The target is the cytotoxic translational repressor of a toxin-antitoxin stability system from Cyanobacteriota.

Target sequence: MTVAHSSTLSSTQYQLLYHRSFLQDLQKLQKKEKSSYETIYRFVFTEFLSLKRLEDLPKLHRLGPEPMFYHFTIGEYLIAIAVMGQIVKFLRILPKPEI

Starting nanobody, numbered sequentially along the chain: QVQLVESGGGSVQAGGSLRLSCAASGNIDSIGVMGWFRQAPGKEREGVAALLTVVNITYYADSVKGRFTVSLDNAKNTVYLQMNSLKPEDTALYYCAASREFRSNGIDDSSRYDYWGQGTQVTVSA

This is the structural model for those sequences.
């Protein structure tokens, strides 16, 4: 179980928000692909807290023409986010396109 | 709008247990975080426990970790706080609160909560 509120949440330089759809995507992964779920869960709720620069996100790319929307890659999934100053909002978990 | 109604407070001796309930009604799909706060006489309100909805990730203050459990019953739109191994220091007015933000940080920051219940008294005798 997670630690109840803590100064670790206030030690990250980003305020993390989640769209309801992101949490629903994650819940679906828990049922369908537990390994991917565990990797994304750990990254989003634990490892992201230590992130010093967004540029360090794996394969970070702008999503479309809007300057605030990006995606990055964890395993076989793209994680879509919105970045507004020090706020990062997680939007969706999407499968990587096949080439 | 969301309405929150607490119940389940009371008096117990140290070592005892209580379960608080917080029934939510109104626009409940908009609730991202459900939390419990408490305020003892002469002290500032402090965060106790919280739950990020949808994925049901829970958070606890260090002073209650291992003794208190927060949970959500989606069918009843009710969040619970199970309080075990109660201590006199747990004596306080307990409030249920809800935030429209889906977040995992600032969980203990009462200014980030949009809706509040009336409070329910918990008294723990030595």
């Amino acid at each position: 179980m997670t630690v109840a509120h803590s100064s670790t949440l206030s030690s990250t330089q980003y305020q993390l928000l989640y769209h309801r759809s992101f949490l629903q995507d994650l819940q679906k992964l828990q049922k369908k692909e537990k390994s991917s779920y565990e990797t994304i869960y750990r990254f989003v709720f634990t490892e992201f807290l230590s992130l010093k620069r967004l540029e360090d996100l794996p394969k970070l790319h702008r999503l479309g023409p809007e300057p605030m929307f990006y995606h990055f890659t964890i395993g076989e999934y793209l994680i879509a986010i919105a970045v507004m100053g020090q706020i990062v909002k997680f939007l969706r978990i999407l499968p990587k396109p096949e080439i | 709008q969301v309405q929150l109604v607490e119940s389940g407070g009371g008096s117990v001796q140290a070592g005892g247990s209580l379960r608080l309930s917080c029934a939510a009604s109104g626009n409940i799909d908009s609730i991202g975080v459900m939390g419990w706060f408490r305020q003892a006489p002469g002290k500032e309100r402090e965060g106790v426990a919280a739950l990020l909805t949808v994925v049901n990730i829970t958070y606890y203050a260090d002073s209650v970790k291992g003794r208190f459990t927060v949970s959500l019953d989606n069918a009843k739109n009710t969040v619970y706080l199970q309080m075990n191994s109660l201590k006199p220091e747990d004596t306080a007015l307990y409030y249920c609160a809800a935030s429209r933000e889906f977040r995992s940080n600032g969980i203990d920051d009462s200014s980030r909560y949009d809706y509040w219940g009336q409070g329910t008294q918990v008294t723990v005798s030595a």

All structures and binding outcomes here are computed predictions, and none has been measured.

The first design changes the nanobody's Val55 to Tyr, Thr58 to Asn and Ile107 to Tyr, and predicted affinity decreases sharply. Originally, Val55 in CDR2 rests against the target's Leu23, while the other two contribute little contact. Tyrosine may be too bulky there, but the variant cannot be placed reliably and no edit can be singled out.

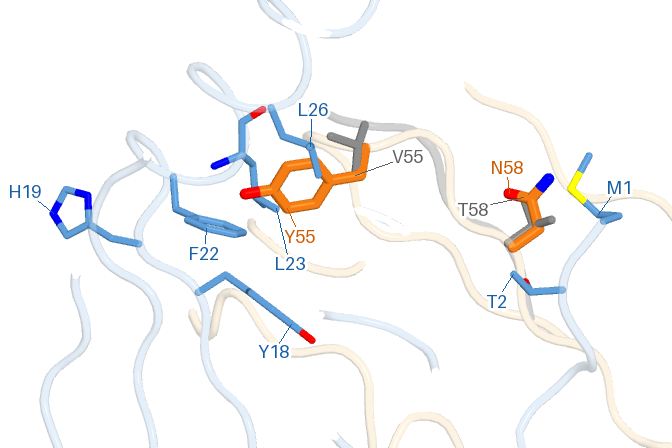
Val55 to Tyr and Thr58 to Asn, overlaid on the earlier pose near target Met1, Tyr18 and Leu23, with old side chains gray, new ones orange and target residues blue. Dashes in these pictures mark polar contacts in a single prediction; only those that persist from model to model count as bonds in the text.

Changing Val54 to Leu in the starting nanobody is expected to reduce affinity. Valine lies against the target's helical Arg20, Leu23 and Gln24, and its backbone hydrogen-bonds to Gln27. Leucine loses Gln24, and the binder's Ser104 leaves target Phe45, although binder Asn105 gains a hydrogen bond to the target's Leu16 backbone. The longer side chain probably fits the helix less well.

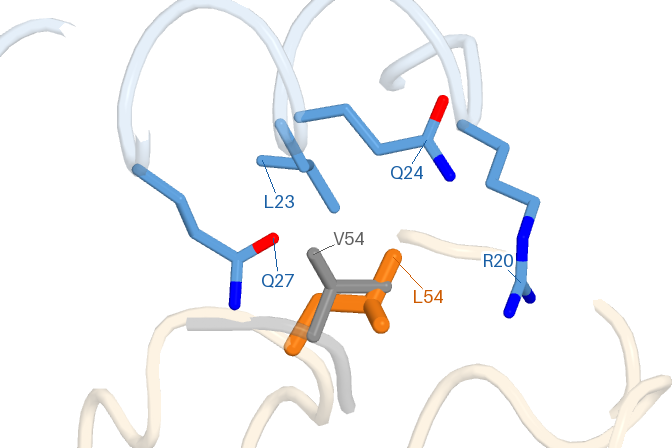
Val54 to Leu, with target Arg20, Leu23, Gln24 and Gln27.

With Ile57 to Pro, Ser104 to Ala and Ile107 to Leu, the modelled interface improves, and this design becomes the baseline. In CDR3, Ala104 gives up serine's hydrogen bond to target Tyr18 and its contact with Phe45, but stays against Tyr18 and pairs backbone to backbone with the target's strand at Leu16. Pro57 keeps isoleucine's contacts with target Tyr41 and Phe45, and position 107 still has no lasting partner.

The pose also shifts: binder Val54 and Val55 settle against target Gln27 and Val55 reaches Phe45, while Leu52 leaves target Leu23 and Val54 leaves Arg20. Better strand pairing is a plausible cause of the gain, though the edits are not separated.

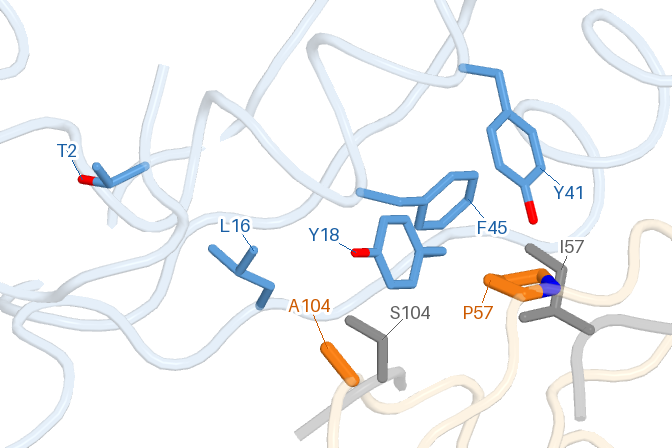
Ser104 to Ala and Ile57 to Pro, with target Leu16, Tyr18, Tyr41 and Phe45.

The design with Leu52 to Tyr is expected to be a much weaker binder than the new baseline. Leucine in CDR2 sits against the target's Tyr18, and replacing it is enough to leave the complex without a dependable pose. A rigid ring with a hydroxyl may simply not fit.

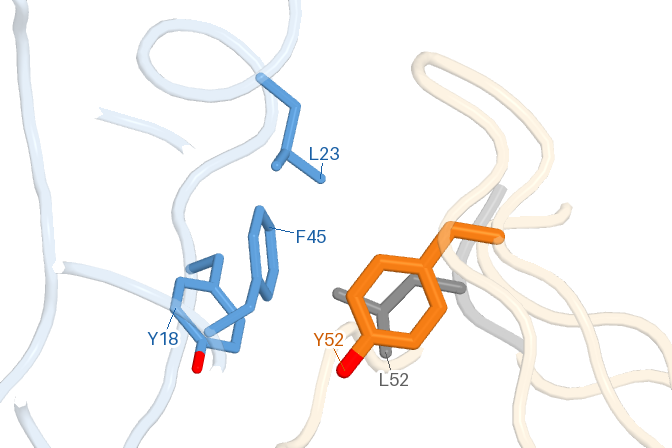
Leu52 to Tyr, with target Tyr18, Leu23 and Phe45.

Combining Pro57 to Ile, Arg103 to His and Ala104 to Thr is expected to reduce affinity greatly. Arg103 hydrogen-bonds to target Gln15 and lies along Leu17, whereas histidine only grazes the strand. Thr104 touches target Tyr18 and Phe45 but loses the pairing with Leu16. Ile57 keeps proline's partners, yet the pose shifts and binder Val55 leaves target Gln27 and Phe45. A loosened hold on the strand may explain much of this.

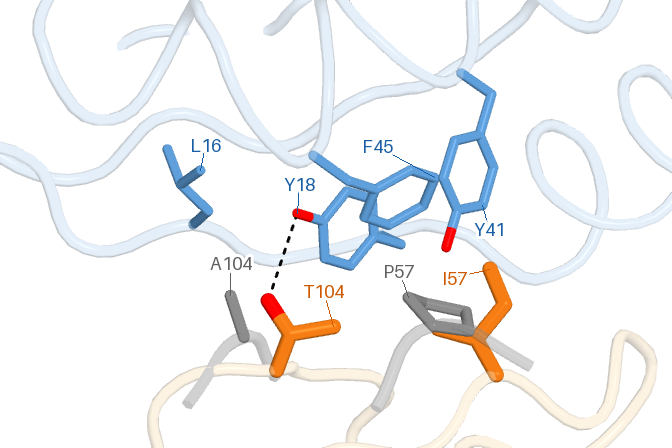
Ala104 to Thr and Pro57 to Ile, with target Leu16, Tyr18, Tyr41 and Phe45.

When Ile31 goes to Leu, Leu52 to Gly and Phe102 to Ile, the modelled interface deteriorates severely. In the baseline, Ile31 in CDR1 only brushes target Arg20, but Phe102 pairs with the backbone of Tyr18 and nestles among Tyr18, Arg20 and Leu23. No reliable pose emerges, perhaps because trimming positions 52 and 102 strips hydrophobic cover from Tyr18.

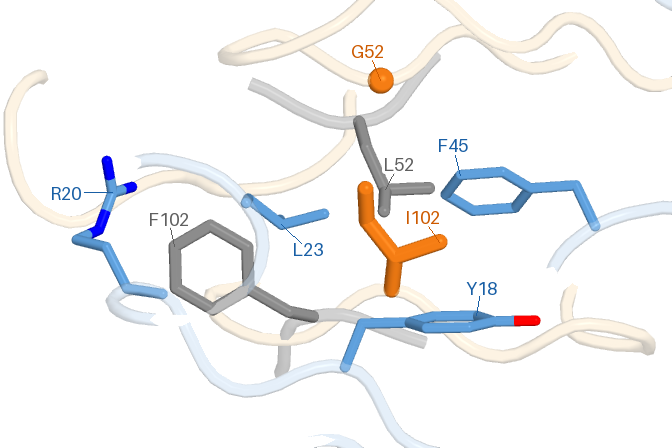
Phe102 to Ile and Leu52 to Gly, with target Tyr18, Arg20, Leu23 and Phe45.

Predicted affinity decreases steeply with Ile31 to Glu, Pro57 to Trp and Arg103 to Trp. Tryptophan could crowd the target's Tyr41 and Phe45 at position 57, and may fail to replace arginine's bond to Gln15 at 103. The placement is too uncertain to check either idea.

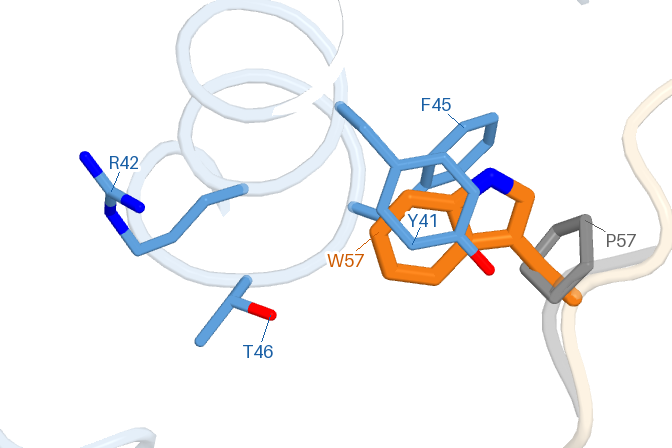
Pro57 to Trp, overlaid on the earlier pose, with target Tyr41, Arg42, Phe45 and Thr46.

Leu52 to Pro, Phe102 to Leu and Ala104 to Ser together give what is expected to be a far weaker binder. All three original residues contact the target's Tyr18, and the variant finds no convincing pose. Serine is accommodated at 104 in the starting nanobody, so distortion of CDR2 by proline or loss of the phenyl ring seems the likelier problem.

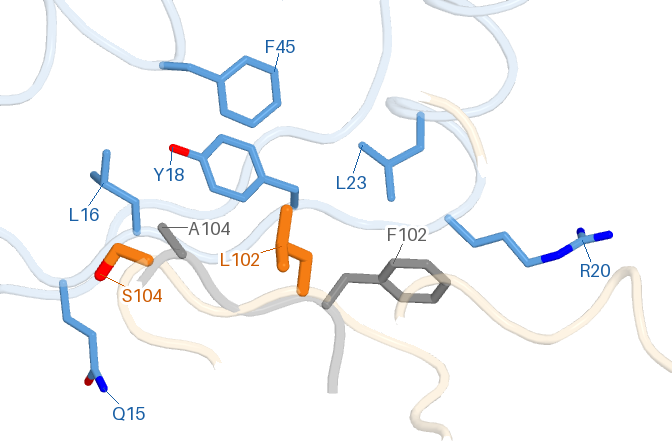
Phe102 to Leu and Ala104 to Ser, with target Leu16, Tyr18, Arg20 and Leu23.

The edits Val54 to Asn, Pro57 to Leu and Phe102 to Ile are expected to reduce affinity substantially. Ile102 retains phenylalanine's partners, and the clearer losses are in CDR2 as the pose shifts. Asn54 keeps its backbone bond to target Gln27 but no longer fits snugly against Gln24 and Gln27, Leu57 loses Tyr41, and Val55 loses Gln27 and Phe45. A new backbone bond from binder Ser30 to target Arg20 apparently cannot compensate.

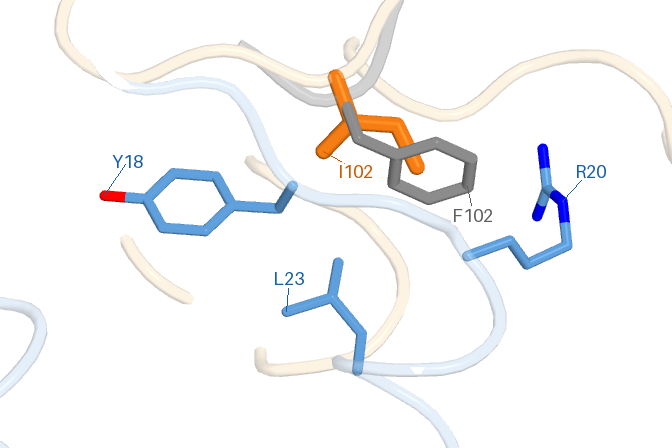
Phe102 to Ile, with target Tyr18, Arg20 and Leu23.

For Asp29 to Ser, Asn56 to Leu and Pro57 to Ile, predicted affinity decreases. Ser29 preserves the backbone bond to target Arg20, Leu56 loses a marginal contact with Tyr41, and Ile57 still meets Tyr41 and Phe45. Binder Val54 leaves target Gln24, however, and Val55 again leaves Gln27 and Phe45. Since Val55 loses these contacts whenever a posed variant replaces Pro57, proline may help shape the loop.

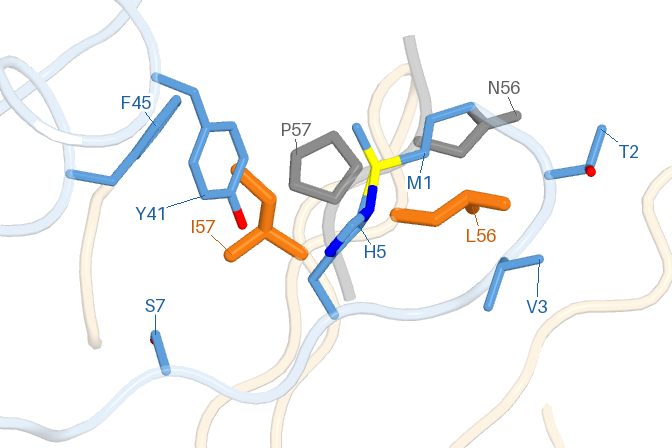
Pro57 to Ile and Asn56 to Leu, with the target's N-terminal residues, Tyr41 and Phe45.

On its own, Phe102 to Leu is expected to make a weaker binder. Leucine keeps the backbone pairing with target Tyr18 and the contacts with Tyr18, Arg20 and Leu23, while the CDR1 bond to Arg20 passes from Asp29 to Ile31. The contacts do not explain the loss, but a broad, flat ring may fill this site better.

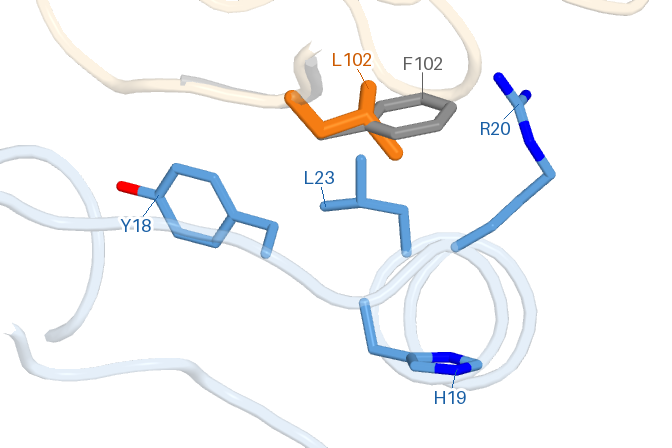
Phe102 to Leu, with target Tyr18, His19, Arg20 and Leu23.

The modelled interface deteriorates with Arg103 to Ser. Like histidine, serine only skims the target's strand, losing the bond to Gln15 and the contact with Leu17. Elsewhere, binder Leu52 regains target Leu23 and Val54 loses Gln24. Arginine probably suits this position because it offers both a long aliphatic stem and a hydrogen-bonding tip.

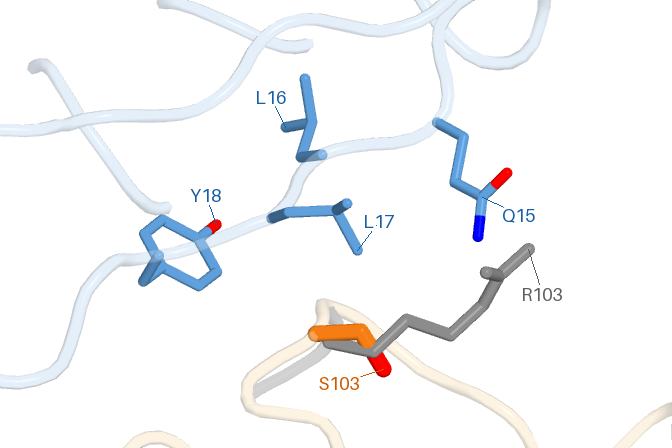
Arg103 to Ser, with target Gln15, Leu16, Leu17 and Tyr18.

Changing Asp29 to Trp, Val55 to Lys and Arg103 to Leu is expected to cut affinity drastically. Lysine brings a charge where valine meets target Leu26, Gln27 and Phe45, leucine cannot supply the side-chain bond to Gln15, and tryptophan adds bulk near Arg20. Without a trustworthy pose, any of these could be responsible.

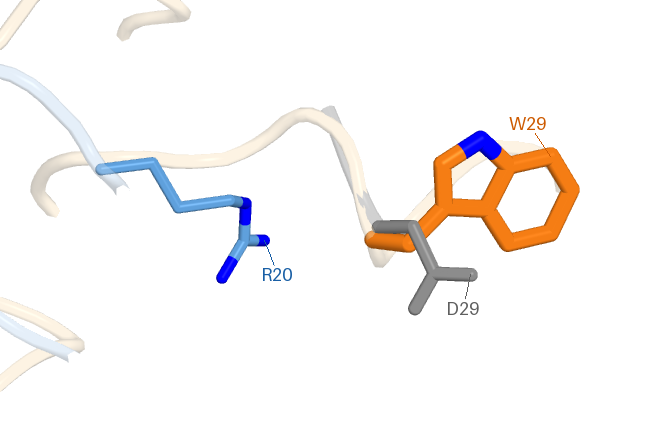
Asp29 to Trp, overlaid on the earlier pose, with target Arg20.

With Val54 to Pro, Phe102 to Trp and Ala104 to Asn, predicted affinity decreases markedly. Each original residue makes a backbone hydrogen bond, to target Gln27, Tyr18 and Leu16 respectively. Proline constrains the backbone, and the larger CDR3 side chains might obstruct strand pairing, but the binding mode is unresolved.

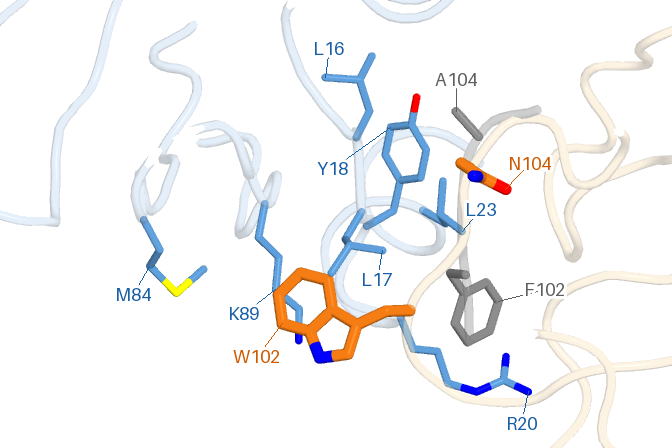
Phe102 to Trp and Ala104 to Asn, overlaid on the earlier pose, with target Leu16, Tyr18, Arg20 and Leu23.

Changing Leu52 to Ile is expected to enhance affinity, and the edit joins the baseline. Isoleucine lies against target Tyr18 just as leucine does, while binder Val55 gains target Tyr41 and Val54 loses Gln24. Branching closer to the backbone may seat CDR2 better against the target's aromatic residues, though the contact changes are modest.

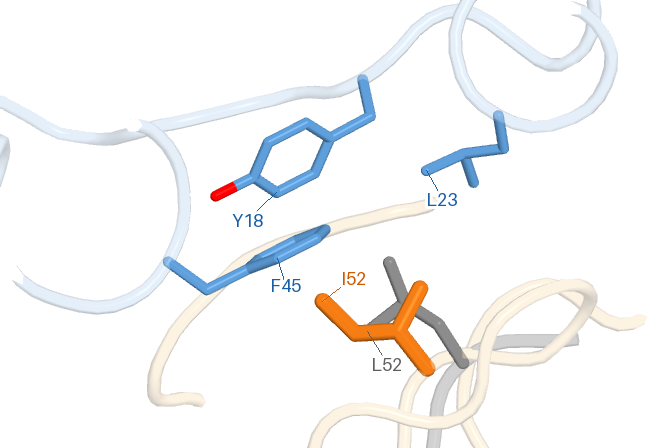
Leu52 to Ile, with target Tyr18, Leu23 and Phe45.

Against that baseline, Ile52 to Gln, Val54 to Ile and Val55 to Lys make the modelled interface deteriorate badly. Glutamine puts a polar group where isoleucine meets target Tyr18, Ile54 adds bulk near Leu23, and lysine replaces a valine surrounded by Leu26, Gln27, Tyr41 and Phe45. No credible pose results, plausibly because this largely hydrophobic patch tolerates polar groups poorly.

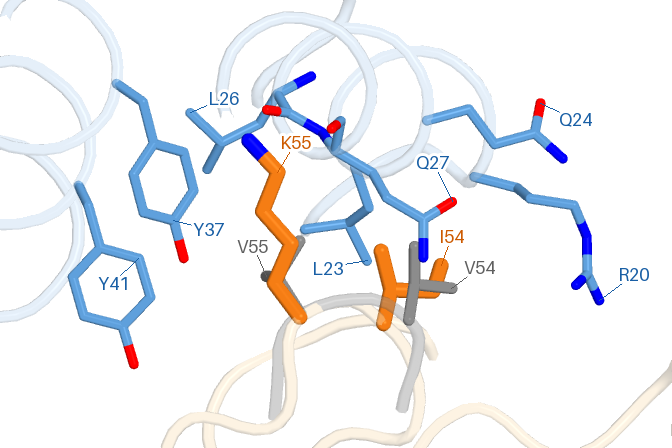
Val55 to Lys and Val54 to Ile, overlaid on the earlier pose, with target Leu23, Leu26, Gln27 and Tyr41.

The best design therefore carries Leu52 to Ile, Ile57 to Pro, Ser104 to Ala and Ile107 to Leu. It has a confidently modelled interface and is expected to be a much stronger binder than the starting nanobody.

Final sequence: QVQLVESGGGSVQAGGSLRLSCAASGNIDSIGVMGWFRQAPGKEREGVAALITVVNPTYYADSVKGRFTVSLDNAKNTVYLQMNSLKPEDTALYYCAASREFRANGLDDSSRYDYWGQGTQVTVSA

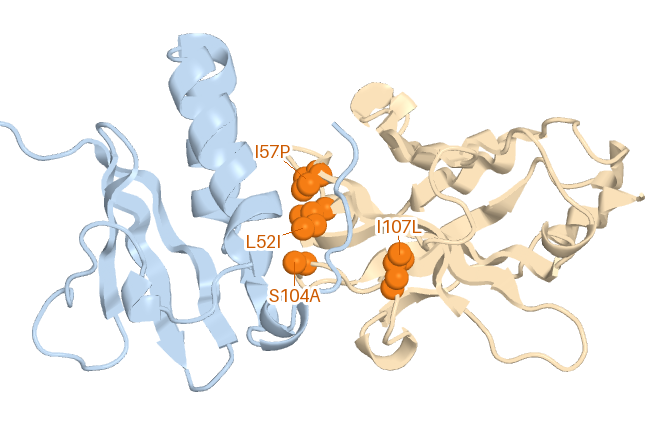
The final complex, with the target pale blue, the binder pale orange and side chains that differ from the start as orange spheres.

The predictions favor a binder whose CDR3 pairs with the target's strand at Leu16 and Tyr18. That segment does best with phenylalanine at 102 against target Tyr18, Arg20 and Leu23, arginine at 103 reaching Gln15 and Leu17, and a small alanine at 104. In CDR2 they favor compact hydrophobic residues: isoleucine at 52 against target Tyr18, valine at 54 against Leu23 and Gln27, valine at 55 among Leu26, Tyr41 and Phase-matched neighbours such as Phe45, and proline at 57 against Phe45. Backbone bonds from binder positions 29 and 54 to target Arg20 and Gln27 complete the interface.

The predictions argue against tyrosine at 52, and against leucine at 54 or 102 and serine at 103. Polar, charged or bulky residues in the CDR2 patch also look unfavorable, although that evidence, like the preferences at 55, 57 and 104, comes mostly from combined edits.